Designing a nanobody against a Bdellovibrionales DUF2249 domain-containing protein

The target is a DUF2249 domain-containing protein from Bdellovibrionales: MKEFVIEAQKIEPMHRHSYIFESFDNLEGGDSLVIVNNHDPLPLLRQFGESRPNQFVDEYLEKGPNVWKLRLTKKKKEGCCGFCE

The starting nanobody, numbered sequentially along its chain: QVQLQESGGGLVQAGGSLRLSCTTSGFTFNFYTISWFRQAPGEEREFVGEIFVVNGLTRYADSVKGRFTISRDNAKNTFYLQMNSLKTEDTAVYYCARKILIREVGAPDDGDPWGQGTQVTVSS

Folding the sequences together gives this model.
């Protein structure tokens, strides 16, 4: 499983959401994207929850005041046990 | 080491077209952009457009939208900037750059290299 870092402040503001969402969508299951920002990415997290429900697990790695790190781990589509036994 | 080389610049009349090339080596990740910038004498470097390599998503500055197109050669490490309907305001040195916006943890840091630039001059 791989982990990737995206530094939001290096992306021009008008394009940040598209790059972050495209990066997440291109992860393989079990991979993570760490979003590093200079302020709370809570609005972004809410958008992820609305547009990609049940596709990720979120975890704040750092909560400011100057550096915020939010990890989104992409869920795998496996784990259904049909007829076990 | 990552290296970038621009080519294809030159003199063109207003309304004309020109295609720039950006040849790259040493790709390390699928999660990067190839960006084009330009700089006219005495001005700051201006963003032109870029391509998000993993999925081909492109975006452009408003000043060039509809006239410029970025594409990639599937078999080679070459990116193109197709410039149509050129105006005298497009006169500048054009640079390509690789921007690693998304870095794999533990991978080597190759930096964000720039090319040497190629001159585009649009005459009236």

All structures and binding outcomes here are computational estimates, and none has been measured.

1. With V54T, in CDR2, predicted target binding is preserved. Valine rests against target N26, whereas threonine lies against Y19 and E22 on the same helix. The two side chains have similar shapes, and the exchange of contacts appears roughly even. The starting design remains the parent.

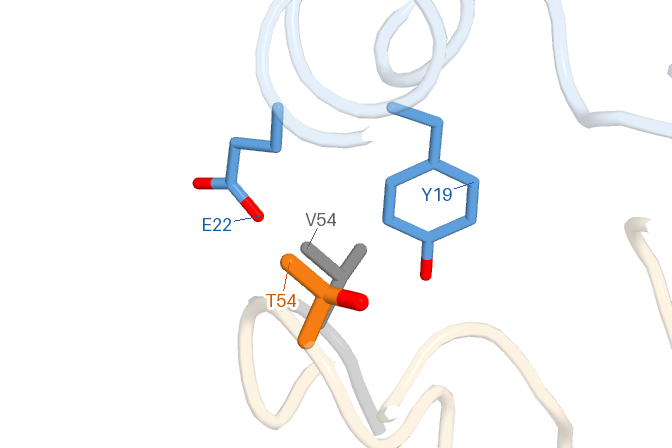
V54T beside target Y19 and E22, with the old binder laid onto the new pose, the old side chain gray, the new one orange and target residues blue. Only one of the repeated predictions is pictured each time, with dashes for its possible hydrogen bonds; the text follows the consensus of the predictions, so the two can differ.

2. The L101K variant, in CDR3, is predicted to bind worse and is dropped. Leucine leans on the ring of target Y19, while the lysine cannot be placed reliably. A charged group is probably a poor replacement at this hydrophobic contact.

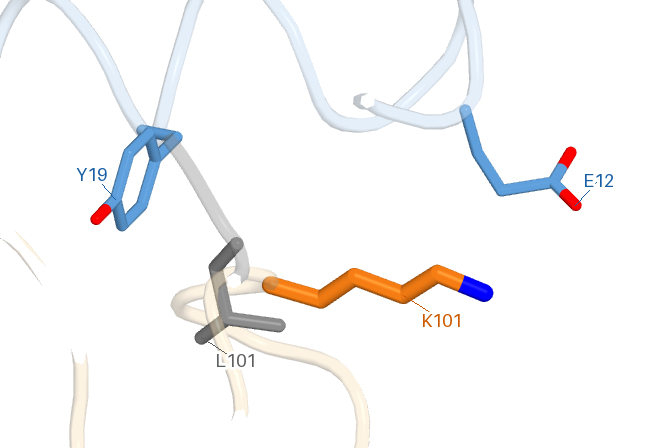
L101K near target E12 and Y19, with the old binder laid onto the new pose.

3. L101I yields a tighter predicted binder and becomes the parent. The side chain shifts from target Y19 to I6 and I11, while binder L57 picks up a contact with Y19. Isoleucine is still hydrophobic but branches closer to the backbone, which may fit these two aliphatic residues better.

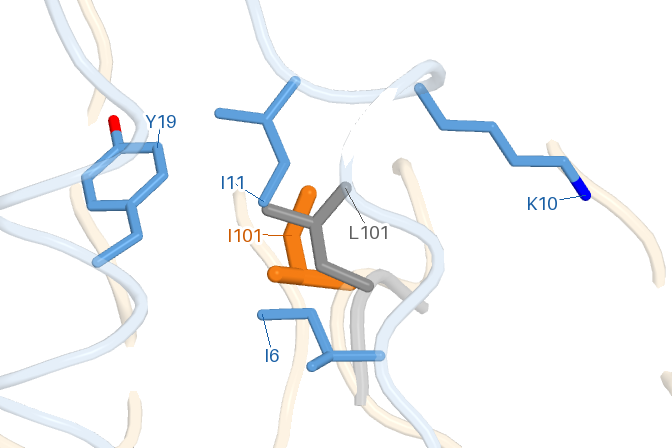
L101I among target I6, K10, I11 and Y19.

4. Following R103G, in CDR3, predicted binding is greatly reduced, so arginine stays. R103 makes a main-chain hydrogen bond with V5 on a target strand; the glycine's position is uncertain. Glycine could in principle form the same bond, so the likely cost is flexibility in a segment that needs to lie extended.

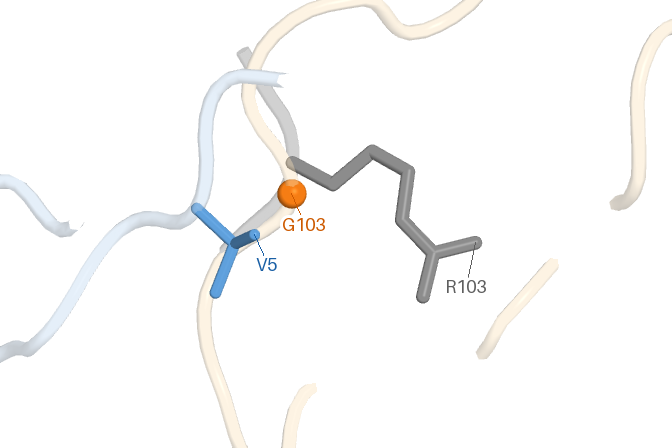
R103G next to target V5.

5. For modelled binding, V105H is harmful, and valine is retained. Farther along CDR3, V105 pairs its backbone with that of target E3 and also packs against the residue. Histidine has no dependable placement. Valine's preference for strand geometry may help maintain the pairing.

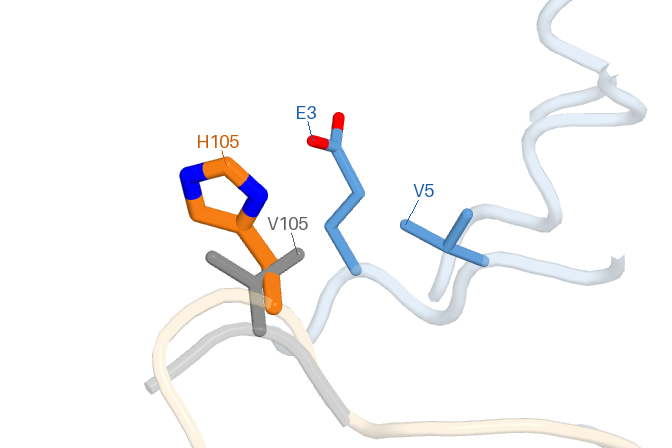
V105H alongside target E3 and V5.

6. Predicted affinity with T33L, in CDR1, shows no real departure from the parent, and the substitution is not kept. Threonine only grazes target Y19; leucine reaches it properly, and binder I101 now touches it too. The contacts do not explain why this extra packing brings no benefit.

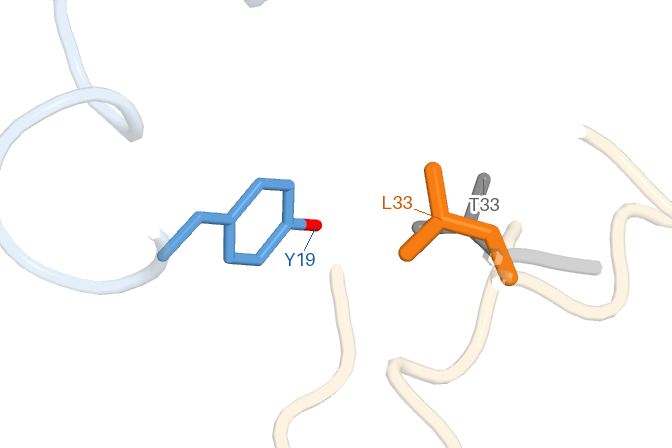
T33L beside target Y19.

7. With E104L, in CDR3, computed binding is enhanced, giving a new parent. Both side chains lie against target K2 and F4, so the partners are unchanged. Leucine presumably suits the phenyl ring and the aliphatic stem of the lysine better than a carboxylate, which is costly to shield from water.

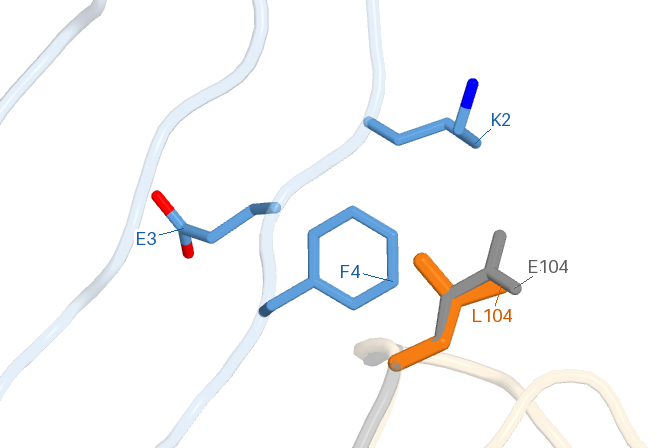
E104L with target K2, E3 and F4.

8. The K99W variant, near the start of CDR3, is expected to bind far worse and is discarded. Binder K99 makes only glancing contact with target K10, and the tryptophan cannot be positioned with confidence. So slight a contact hardly explains the loss; the bulky indole may disturb the loop's conformation.

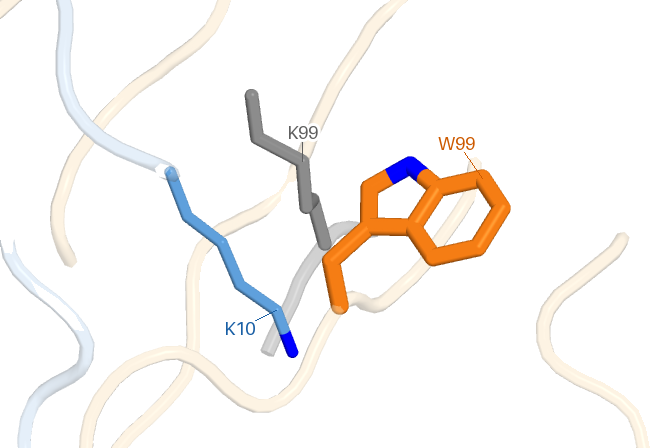
K99W near target K10.

9. F29S/V54L/R59D/I100V yields a tighter predicted binder, and all four substitutions pass into the parent. In CDR2, L54 keeps the contacts that the parent's valine makes with target E22 and N26 and adds S23. Binder R59 lies against target E12 and H15, whereas D59 only brushes H15. Position 29, in CDR1, remains marginal to target F4, and V100, in CDR3, just reaches target K10 where isoleucine has no stable contact. Fuller coverage of the helix may contribute, but no single substitution can be credited.

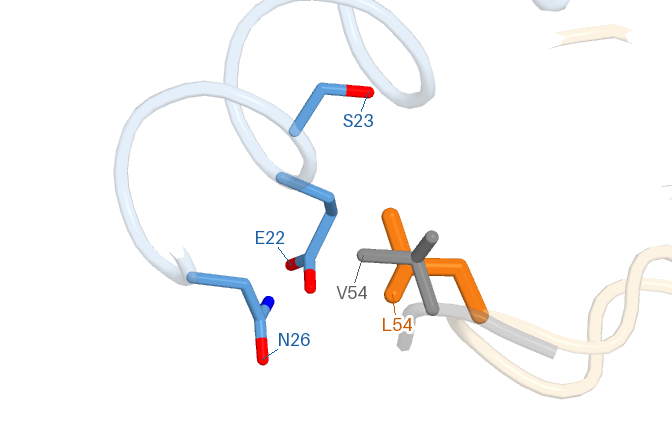
V54L against target E22, S23 and N26.

10. Following L104F, predicted binding is reduced, and leucine stays. Phenylalanine meets the same target residues, K2 and F4, and binder R103 even gains a salt bridge to target E7. The contacts leave the decline unexplained, though a rigid ring may fit this surface less comfortably than leucine.

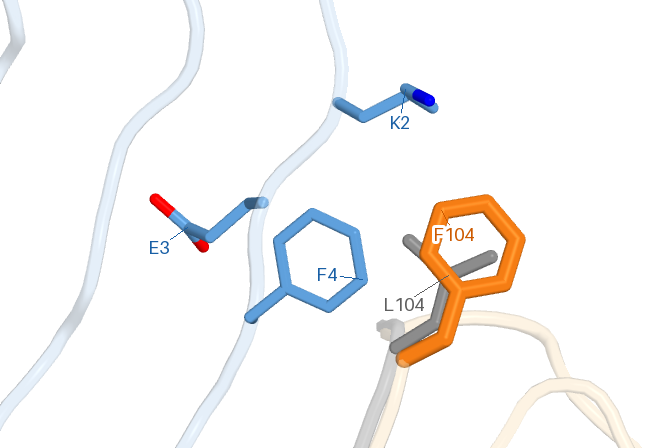
L104F with target K2, E3 and F4.

11. For predicted binding, F52Y in CDR2 is beneficial, and this variant becomes the parent. Phenylalanine touches only target Y19. Tyrosine nestles against I11, H15 and Y19 and hydrogen-bonds to the E12 backbone, so its hydroxyl plausibly anchors the ring where the target's loop meets the helix. Binder V100 also gains a backbone hydrogen bond to target K10. These gains apparently outweigh binder L54 leaving target N26 and binder E50 approaching the similarly charged target E12.

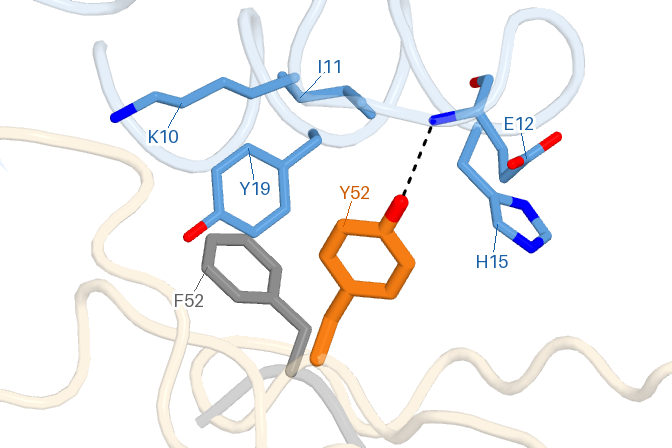
F52Y among target K10, I11, E12, H15 and Y19.

12. Computed affinity with R103K is about level with the parent, which keeps arginine. The main-chain bond to target V5 survives, although the lysine sits near the positive charge of target K10. Together with the glycine result, this suggests that backbone geometry matters more here than the guanidinium group.

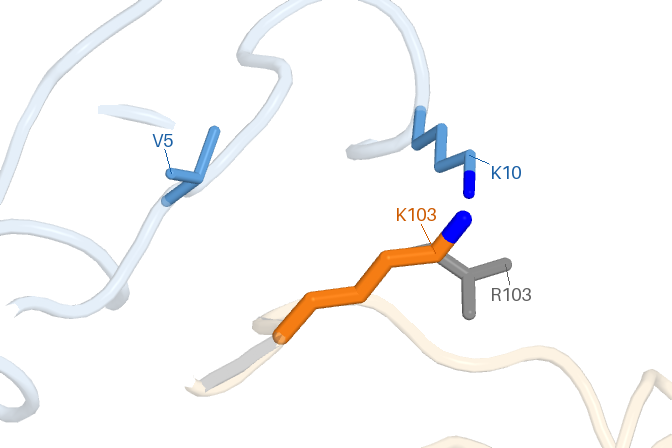
R103K near target V5 and K10.

13. With Y52L, modelled binding is sharply diminished, so tyrosine is retained. Leucine holds on to target Y19 but loses I11, H15 and the hydrogen bond to the E12 backbone. Binder L57 also leaves target H15, while binder I102 gains target S23. Hydrophobicity alone seems insufficient at a site that rewards tyrosine's reach and hydroxyl.

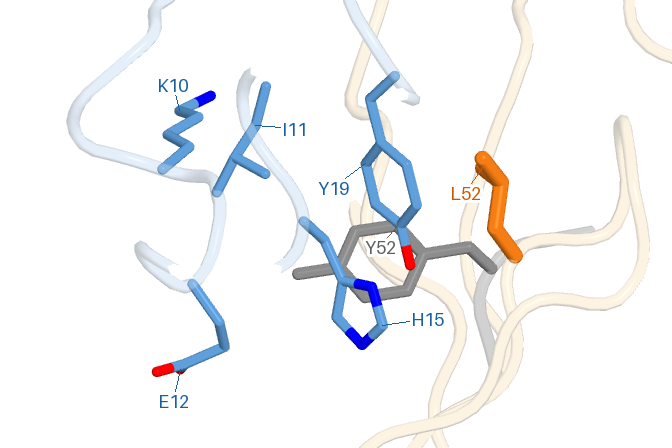
Y52L among target K10, I11, E12, H15 and Y19.

14. The I101F variant is predicted to bind much worse and is dropped. In this parent, isoleucine contacts target I6, K10, I11 and Y19. Phenylalanine keeps all but K10 and adds a main-chain bond to target E7. However, binder L54 and I102 both lose target Y19, and binder N55 loses its hydrogen bond to target E22. The larger ring probably displaces its neighbors from the helix.

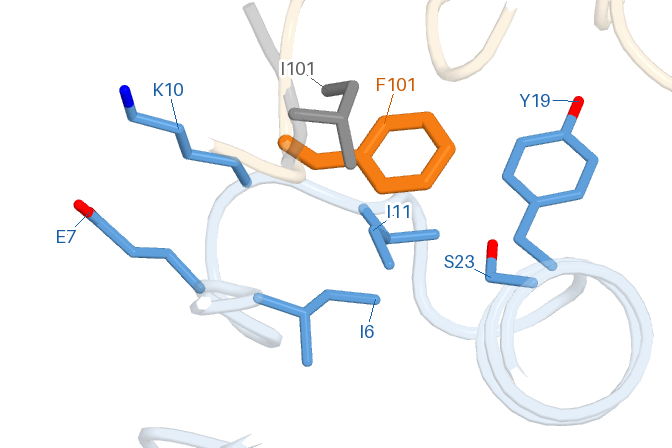
I101F with target I6, E7, K10, I11, Y19 and S23.

15. F31Y/D59R/R103Y/L104P yields a looser predicted binder, and none of the four is carried forward. Position 31, in CDR1, stays on target F4. Arginine at 59 turns a like-charge approach to target E12 into a salt bridge, but gives up the hydrogen bond that the parent's D59 makes to target H15. Y103 keeps the backbone bond to target V5, packs against V5 and E7, and hydrogen-bonds to E7. P104 retains target F4 but loses K2. Proline could strain the paired segment, although its effect cannot be separated from the others.

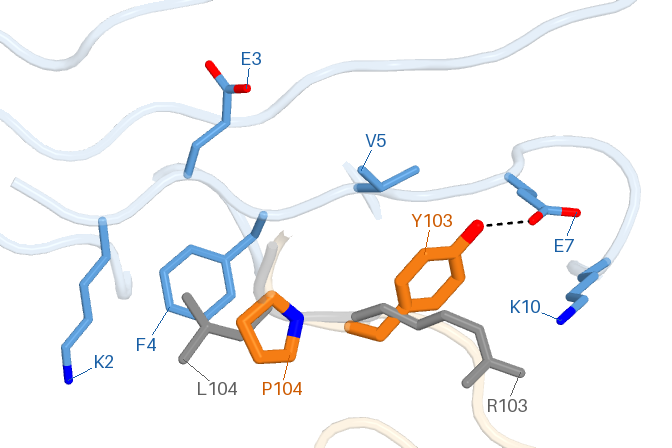
R103Y and L104P alongside target K2, E3, F4, V5, E7 and K10.

16. Following I102L, in CDR3, expected binding is essentially unaltered, and the parent stands. Both isomers contact target F4 and I6. Leucine exchanges target Y19 for target S23 and L33, while binder F31 gains target N26. This hydrophobic site seems to accept either shape.

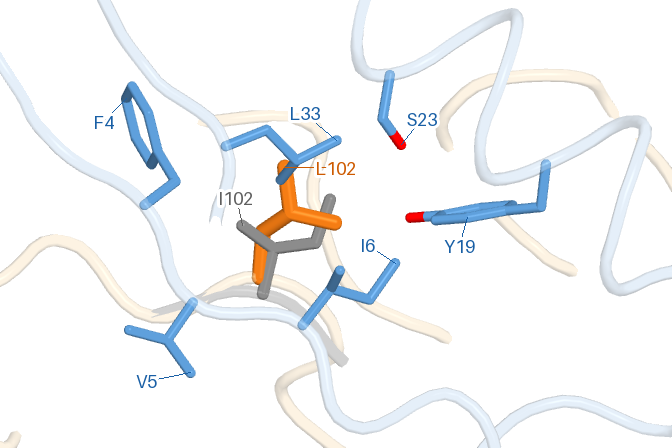
I102L among target F4, V5, I6, Y19, S23 and L33.

The best design is variant 11, which carries F29S/F52Y/V54L/R59D/I100V/L101I/E104L: QVQLQESGGGLVQAGGSLRLSCTTSGFTSNFYTISWFRQAPGEEREFVGEIYVLNGLTDYADSVKGRFTISRDNAKNTFYLQMNSLKTEDTAVYYCARKVIIRLVGAPDDGDPWGQGTQVTVSS

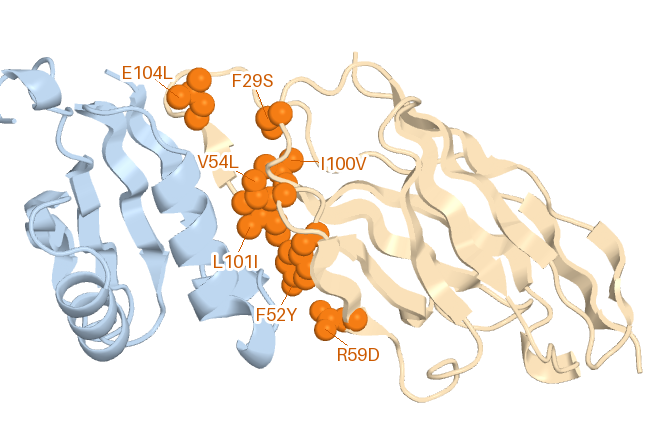
The final complex, with the target pale blue, the binder pale orange and side chains that differ from the start as orange spheres.

This design is predicted to bind far better than the starting nanobody, with moderate confidence in the modelled interface. Along the target's strand, the predictions favor an extended CDR3 whose residues 103 and 105 pair with the backbones of target V5 and E3. Arginine or lysine serves at 103, and valine at 105. They also favor medium-sized aliphatic side chains nearby: isoleucine at 101 against target I6, K10, I11 and Y19, isoleucine or leucine at 102 against F4 and I6, and leucine at 104 against K2 and F4.

On the helical side, the predictions favor tyrosine at binder position 52, where it combines packing with a hydrogen bond to the target E12 backbone. Binder L54 and N55 cover the helix around target E22, though the leucine is never tested alone. Binder E50 and D59 remain close to the acidic target E12, and whether relieving that would help is unresolved.

The predictions argue against lysine at binder position 101, glycine at 103, histidine at 105, leucine at 52, and large aromatic rings at 99, 101 or 104. Additional contacts do not reliably improve modelled binding; the favored side chains appear to be those that fit their own site while leaving the strand pairing and helix packing largely intact.